# Designing a minibinder against SarZ

The target is the HTH-type transcriptional regulator SarZ.

Target sequence: MNDIELRILVGMHRNINRIDKQTSKIASEHGLTFSQFAVLEALYSKGDMSVGEIREHILSSMGTIPVIINNLVKMKYVQRCSDMHDRRICRMSLTNEGKKIIQEIVPKNKAMIKKYLGVLTEEEKSTLLFLMKKVGGKINEETNTK

Starting binder: DDDFDDDFDSDDAYYALYKYIAEYKLRFYYEDFDDYKPNEEARSLLIRAKAAADAGEYAKALELLQRMYDVLARLDQ

Co-folded model of the target and the binder:
Amino acid sequence: MNDIELRILVGMHRNINRIDKQTSKIASEHGLTFSQFAVLEALYSKGDMSVGEIREHILSSMGTIPVIINNLVKMKYVQRCSDMHDRRICRMSLTNEGKKIIQEIVPKNKAMIKKYLGVLTEEEKSTLLFLMKKVGGKINEETNTK
Amino acid sequence: DDDFDDDFDSDDAYYALYKYIAEYKLRFYYEDFDDYKPNEEARSLLIRAKAAADAGEYAKALELLQRMYDVLARLDQ
Repeated sequence: MNDIELRILVGMHRNINRIDKQTSKIASEHGLTFSQFAVLEALYSKGDMSVGEIREHILSSMGTIPVIINNLVKMKYVQRCSDMHDRRICRMSLTNEGKKIIQEIVPKNKAMIKKYLGVLTEEEKSTLLFLMKKVGGKINEETNTK
Repeated sequence: DDDFDDDFDSDDAYYALYKYIAEYKLRFYYEDFDDYKPNEEARSLLIRAKAAADAGEYAKALELLQRMYDVLARLDQ
């Protein structure tokens, strides 16, 4: 019994490793590390953020976010701006060049994910998504309560 | 599922779990390795974590990576 739960957990890690390795390859074709891609994608999808907000929105536990941001600024993909409400807060935003490069990578990464999951039928993908939501707690009920 | 049948023994499953977690973290931290040059403590911890993982000591590697993360998190200040 405990073996099946542990095997499920191992399987989750194994599949995430495989998917993220392919994401890293796509990012590297555009001169980016995975971590640099993750920061650009977060800024693209969530808008301007402080360093602390970027760290919270990137689900990786990488403690190098400020250094990764500094390198993205040097590469001219990210720029620093003052926060409108607290000028002591430095907010990061995408440059036009940063928007262009992330817009090239995102569709390729989406196509890779679609191919990776393509071994599943549409019904199996729907079931998997449902089960993942169930395991993560009653996501809609948790969202409704807070 | 094909991969799960290979890891039926629970001791093998824990070993595999720690291996996959450590390998995942090490891959991304080593991609950023040059970014750690100014921080010798973090760099030392990363090198030691890699050596532990190369020796198959994945639980030790994860402990060292956690310490490295804690060092780098303080630098976010």

All structures and outcomes here are computed rather than measured, with each effect inferred by comparing predicted interfaces.

## Helix 1 and the N-terminal loop

When you put L17T+I21V into the binder, predicted affinity for the target falls. In the parent, Leu17 lies against target Leu9 and His13, and Ile21 shares that histidine. The variant cannot be placed reliably, perhaps because both side chains shrink and one turns polar.

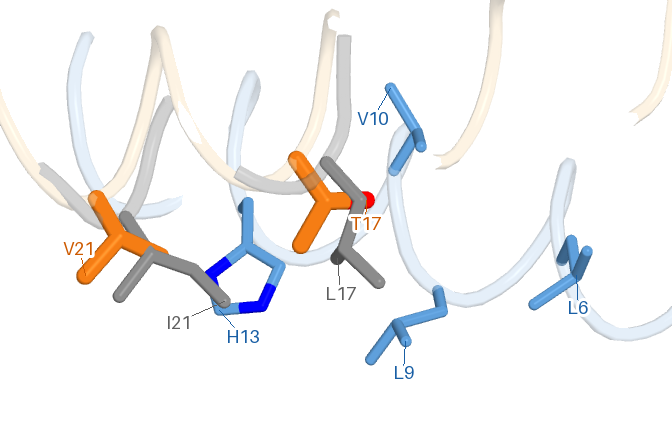
L17T+I21V beside target Leu6, Leu9, Val10 and His13, with old side chains gray, new ones orange and target residues blue. Only one of the repeated predictions is pictured each time, with dashes for its possible hydrogen bonds; the description keeps to bonds found in a majority of the models.

Think of L17V+L72N as neutral for predicted binding. Binder Val17 keeps target Leu9 but loses His13, while binder Ala16 picks up target Val10. On helix 3, Asn72 still touches target Gly63 and adds a hydrogen bond to its backbone. With no net gain, the parent stays.

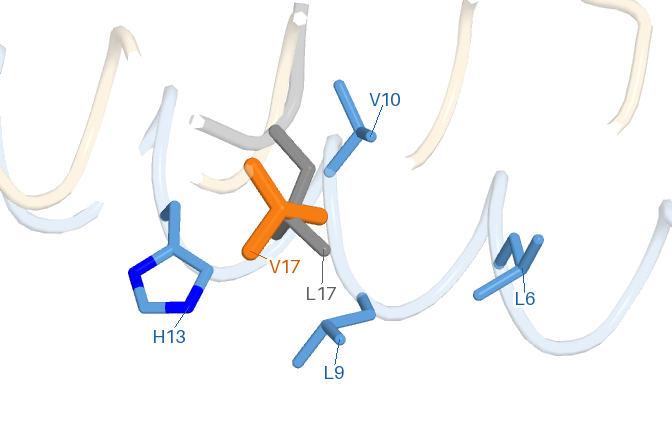
L17V near target Leu9 and His13.

Engineered into the parent, D5N+E31F loosens modelled binding, and no dependable pose emerges. Binder Asp5 had a salt bridge to target Arg7, while binder Glu31 touched target Thr33 and hydrogen-bonded to the Phe34 backbone. Asparagine lacks the charge and phenylalanine cannot accept that bond, so either could be responsible.

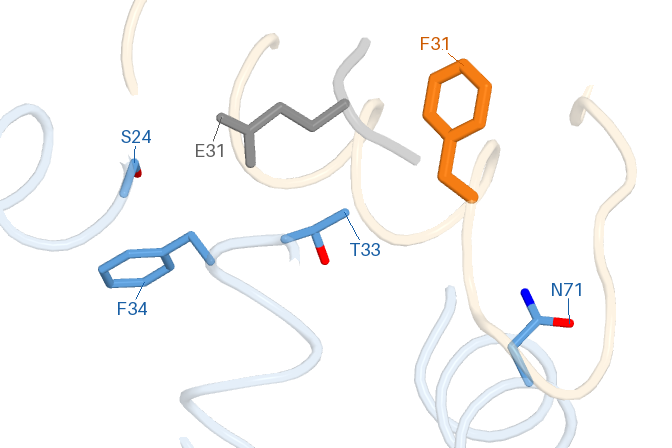
E31F, laid onto the parent's pose, near target Thr33 and Phe34.

Bottom line on F8H+Y20Q: predicted binding is about the same. Binder position 8 only grazes the target either way. Binder Gln20 gives up the tyrosine's contact with target Val10, keeps Arg14 and adds a hydrogen bond to Asn17, while binder Phe4 leaves target Gly11. The trade looks even.

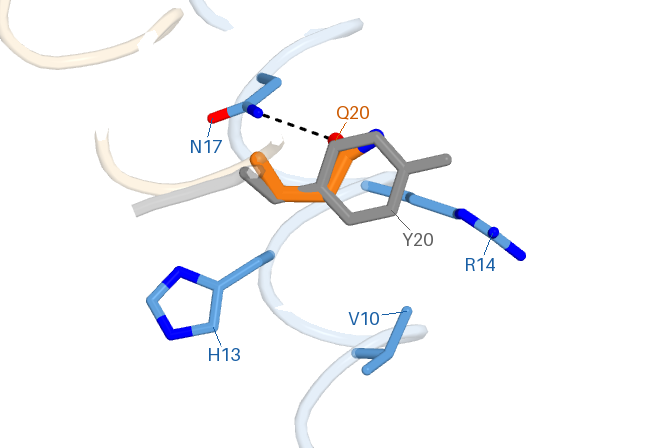
Y20Q among target Val10, Arg14 and Asn17.

With Y20A+A73W in the binder, predicted affinity holds. Binder Ala20 hardly reaches the target and binder Asp3 loses its salt bridge to target Arg14. Meanwhile binder Trp73 meets target Arg55 and binder Ala16 meets target Val10. Either these compensate or the tyrosine contributes little.

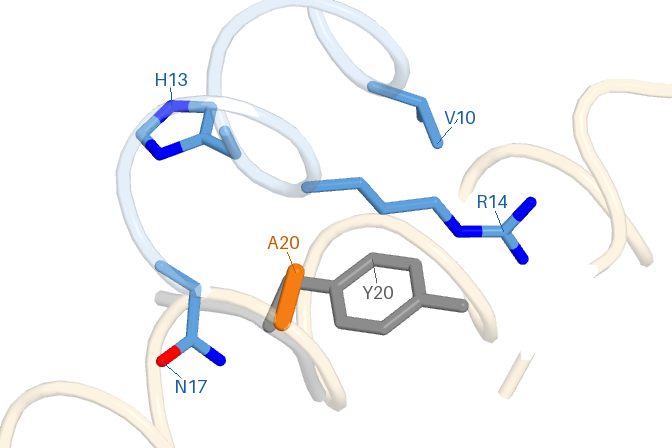
Y20A near target Val10, Arg14 and Asn17.

F4D counts as a neutral edit in the predictions. Binder Phe4 rested on target Gly11, whereas the aspartate merely brushes target Arg14 and Arg18. Binder Asp3 again loses its salt bridge, and binder Arg27 gains a hydrogen bond to target Asn17. None of the edits so far is kept.

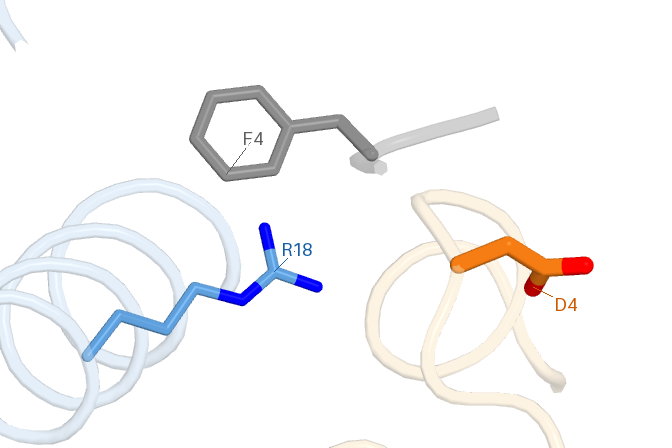
F4D near target Arg18, with the old binder laid onto the new pose.

## Both ends of helix 1

Engineered into the parent, D35M tightens predicted binding and is carried forward. Binder Asp35 touched target Val67 and hydrogen-bonded to Asn71. Methionine gives up that bond but settles against target Gln36, Val67, Ile68 and Asn71. A flexible, nonpolar side chain probably suits this partly greasy patch better than a charge. The Asp3 and Arg27 shifts of the previous step recur in the binder.

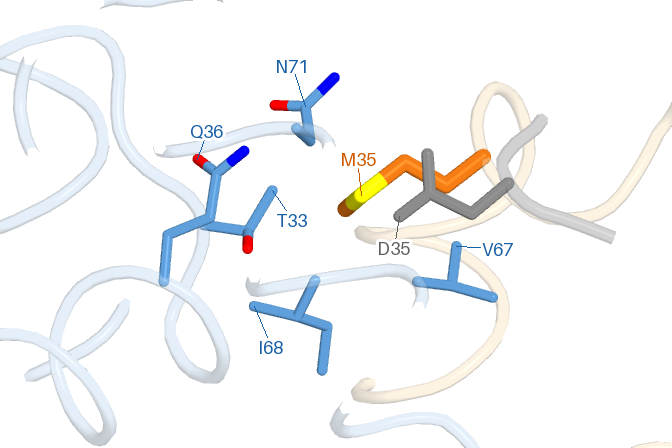
D35M against target Gln36, Val67, Ile68 and Asn71.

Bottom line on A13S: modelled binding is essentially unaffected, and the parent stays. Binder Ser13 keeps the alanine's contact with target Leu6 and adds a hydrogen bond to Asn2. Another small residue fits here, though the extra bond brings no evident benefit.

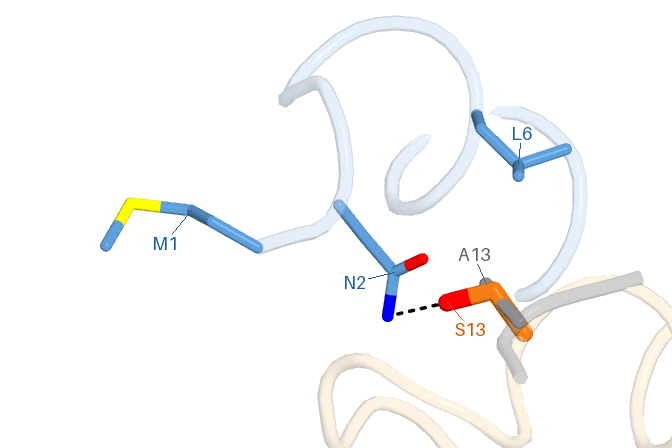
A13S beside target Asn2 and Leu6.

When you put D1V+A13Y+E31D into the binder, predicted affinity falls. Binder position 1 has no lasting contact in either form, and Tyr13 keeps target Leu6 while adding a hydrogen bond to Arg7. The shorter binder Asp31, however, loses the glutamate's bonds to target Ser24 and the Phe34 backbone, and binder Arg27 loses its bond to the target Asn17 backbone. Lost reach at 31 is a plausible cause, though not an isolated one.

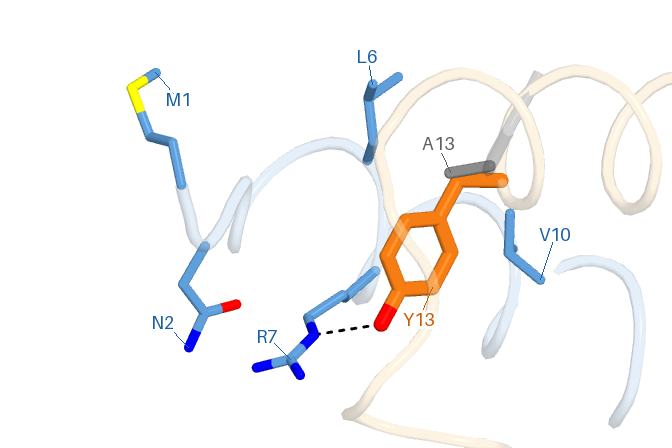
A13Y beside target Leu6 and Arg7.

## Helix 3 and the middle of helix 1

Think of I21T+E23H+D76V as neutral for computed binding. Binder Thr21 only skims target His13, and position 23 goes from marginal contact to none. Binder Val76 trades the aspartate's salt bridge with target Arg55 and contact with Pro66 for packing against Thr64 and Val67. That bridge seems dispensable, but the parent is unchanged.

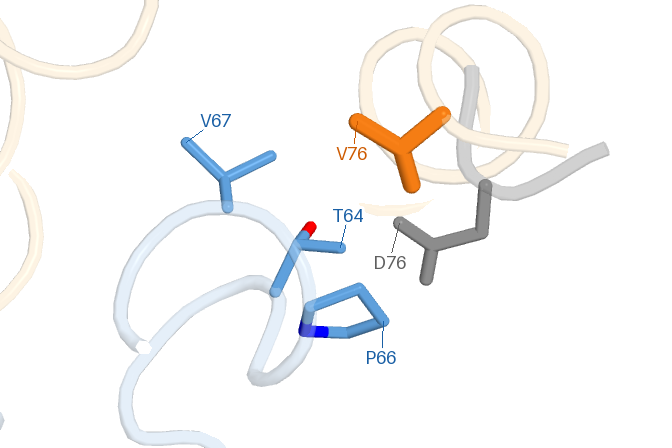
D76V near target Thr64, Pro66 and Val67, with the old binder laid onto the new pose.

Introduced into the parent, Y24K+Y69W loosens predicted binding. Binder Tyr24 lay against target Asn17 and Asp20, hydrogen-bonding to the latter; lysine scarcely engages either, despite a charge complementary to the aspartate. Binder Trp69 contacts target Ser61 instead of Met62 and Gly63, and binder Phe28 also loses that methionine. Either edit could be the cause.

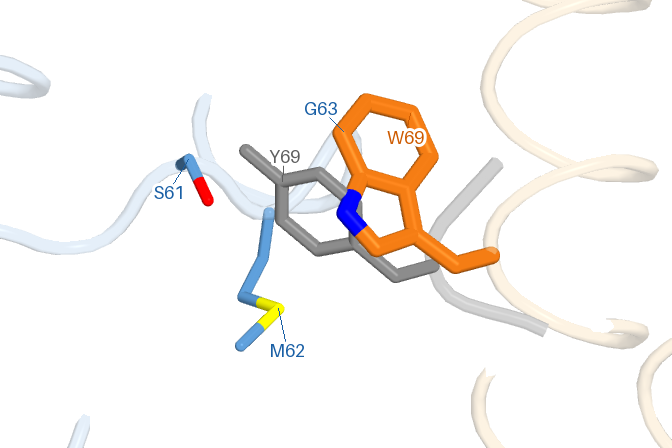
Y69W beside target Ser61, Met62 and Gly63.

Bottom line on Y69A+D76A: improved predicted binding, and this becomes the parent. Neither alanine holds a steady contact, so the binder gives up Tyr69's packing on target Met62 and Gly63 and Asp76's links to target Arg55 and Pro66. Elsewhere, binder Asp9 gains a salt bridge to target Arg7, and Tyr20 a backbone hydrogen bond to target Asn17. Trimming helix 3 may let the binder seat better, but the edits cannot be separated.

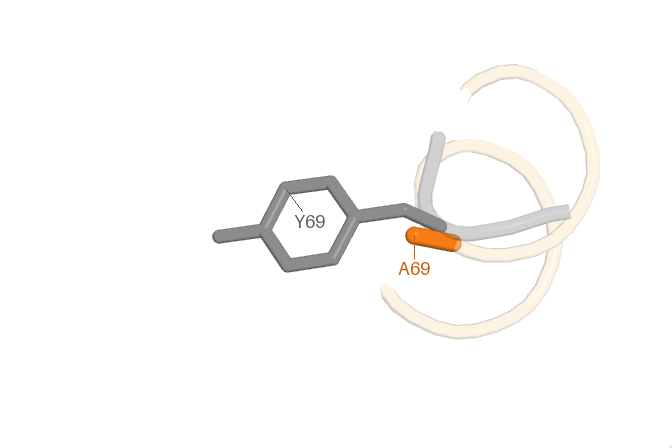
Y69A, with the old binder laid onto the new pose and no target residue close enough to draw.

## The N-terminal loop and the polar stretch of helix 1

When you put F4D+D5L+R43V into the binder, predicted affinity falls steeply and no reliable pose remains. Of these binder residues, only Phe4 had a steady contact, now with target Arg14. Since F4D was tolerated earlier, either the ring matters more in this parent or the other edits contribute.

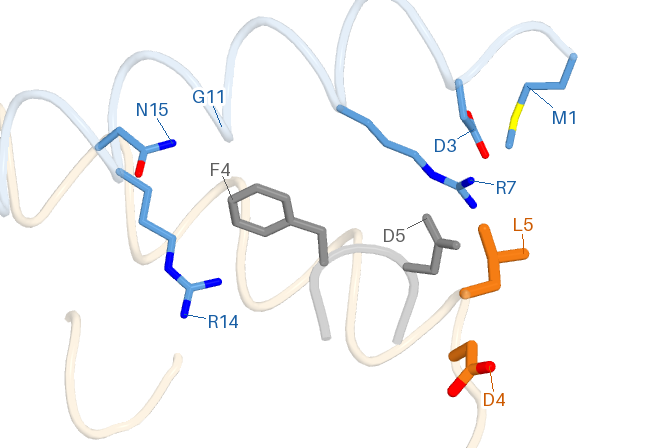
F4D+D5L, laid onto the parent's pose, near target Arg7, Gly11 and Arg14.

Think of F4E+R27F as a large downgrade to predicted binding, again without a trustworthy pose. It removes the binder's Phe4 ring from target Arg14, along with Arg27, which hydrogen-bonded to target Asn17 and lay along Lys21. Phenylalanine cannot make that bond, though this step alone cannot apportion the loss.

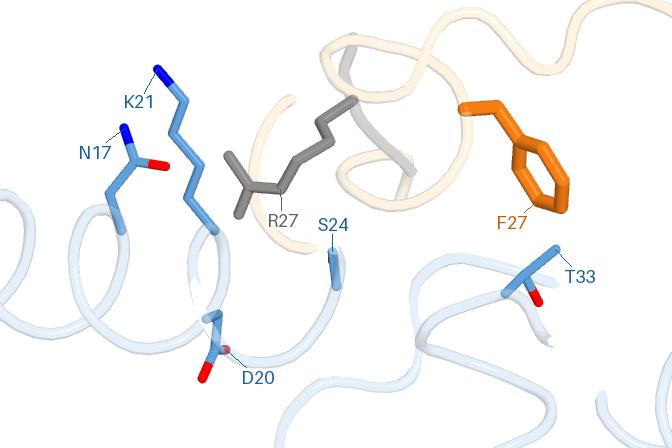
R27F, laid onto the parent's pose, near target Asn17 and Lys21.

Engineered into the parent, Y24N+F28I+A73E tightens predicted binding, and all three edits are kept. Binder Asn24 retains the contact with target Asn17 and the hydrogen bond to Asp20. Binder Ile28 keeps target Phe34 but releases Met62, and Glu73 just grazes target Arg55 and Gly63. Binder Arg27 now also reaches target Asp20 and Ser24, while binder Asp6 takes over the bridge to target Arg7 from Asp9. Smaller neighbours may give Arg27 room, although no edit is tested alone.

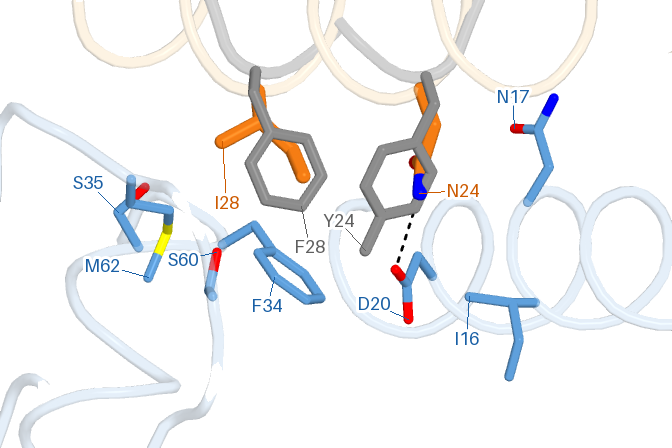
Y24N+F28I near target Asn17, Asp20, Phe34 and Met62.

Bottom line on D32T+E73W: much poorer predicted binding. Binder Asp32 hydrogen-bonded to target Thr33 and Ser35 and touched Ile68; threonine barely reaches them. Binder Trp73 gains target Arg55 and Pro66, but binder Leu72 leaves target Gly63 and the Asp6 salt bridge disappears. Tryptophan at 73 was tolerated earlier, which points tentatively to the lost aspartate.

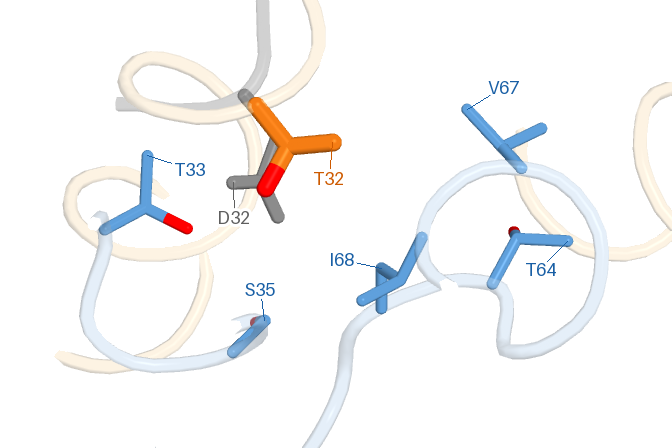
D32T near target Thr33, Ser35 and Ile68.

With R27F alone in the binder, predicted affinity drops sharply and the pose becomes uncertain. Binder Arg27 hydrogen-bonded to target Asn17 and Ser24 while lying against Asp20 and Lys21. This polar surface appears to need a long hydrogen-bond donor, which an aromatic ring cannot replace.

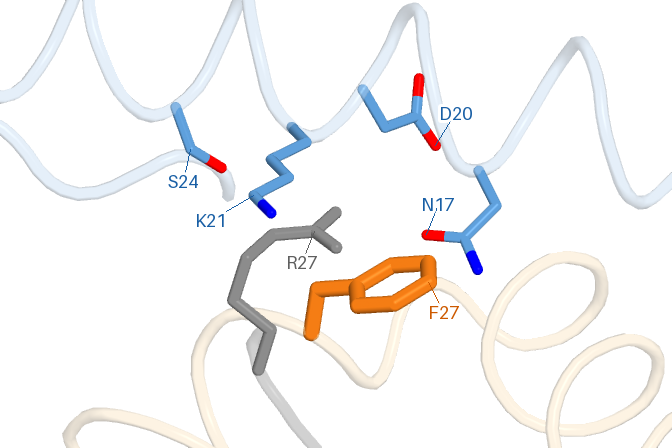
R27F, laid onto the parent's pose, among target Asn17, Asp20, Lys21 and Ser24.

## Around the target's N-terminus and Gly63

Think of D9S as a major downgrade to modelled binding, leaving no convincing pose. Binder Asp9 only brushed target Met1, so the contacts do not explain this result.

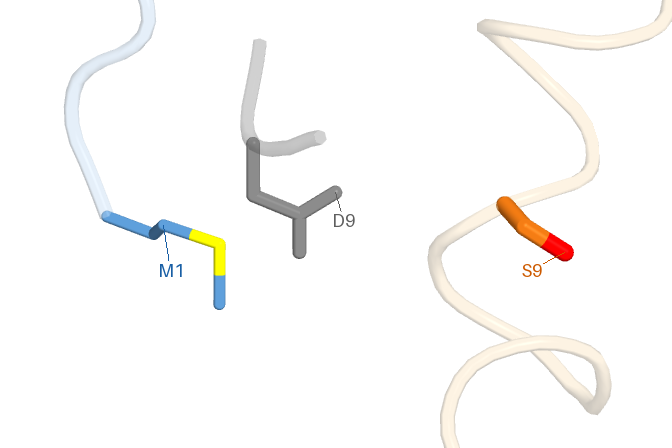
D9S, laid onto the parent's pose, near target Met1.

Built into the parent, A13L+E63G+L72V greatly loosens predicted binding, and the complex cannot be placed with confidence. Binder Ala13 sat against target Leu6, Leu72 touched target Gly63 and Thr64, and Glu63 had no steady partner. Crowding at 13, shorter reach at 72 or a helix-weakening glycine could each contribute.

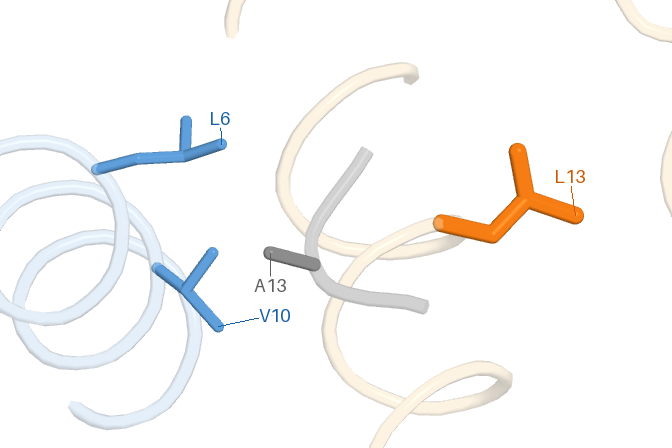
A13L, laid onto the parent's pose, near target Leu6 and Val10.

## The whole interface

The best design carries D35M, Y69A+D76A and Y24N+F28I+A73E. It is predicted to bind far better than the start, with a confidently modelled interface.

Final binder: DDDFDDDFDSDDAYYALYKYIAENKLRIYYEDFDMYKPNEEARSLLIRAKAAADAGEYAKALELLQRMADVLERLAQ

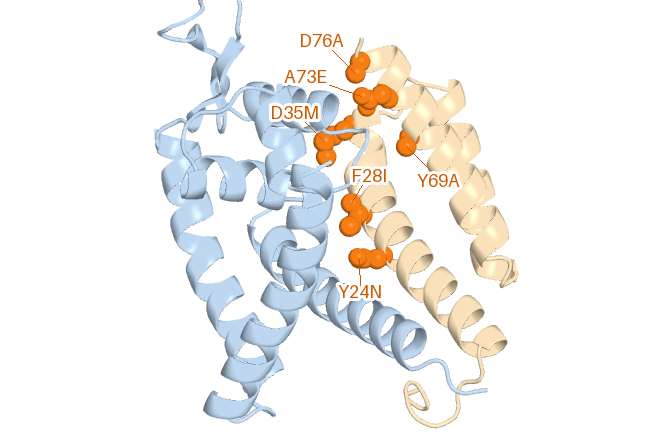
The final complex, with the target pale blue, the binder pale orange and side chains that differ from the start as orange spheres.

The predictions favor a binder whose first helix matches the target's alternating chemistry. At one end, a small residue at binder position 13 and nonpolar packing from Tyr14, Leu17 and Ile21 cover target Leu6, Leu9, Val10 and His13. At the other, Ile28 meets target Phe34, and Met35, the only improvement traced to a single edit, lies against target Gln36, Ile68 and Asn71.

The polar surface calls for hydrogen bonds with the right reach. Binder Arg27 has the clearest support, engaging target Asn17 and Ser24. Combined edits also point to Asn24 for target Asp20, Glu31 for target Ser24 and the Phe34 backbone, and Asp32 for target Thr33 and Ser35.

In the binder's loop, the favored design pairs Asp2 and Asp6 with the target's arginines and retains Phe4 and Asp9. On helix 3 it keeps Leu72, with alanines at 69 and 76. The predictions argue against phenylalanine at 27 and serine at 9 and, less firmly, against bulk at 13 or replacing the carboxylates at 31 and 32.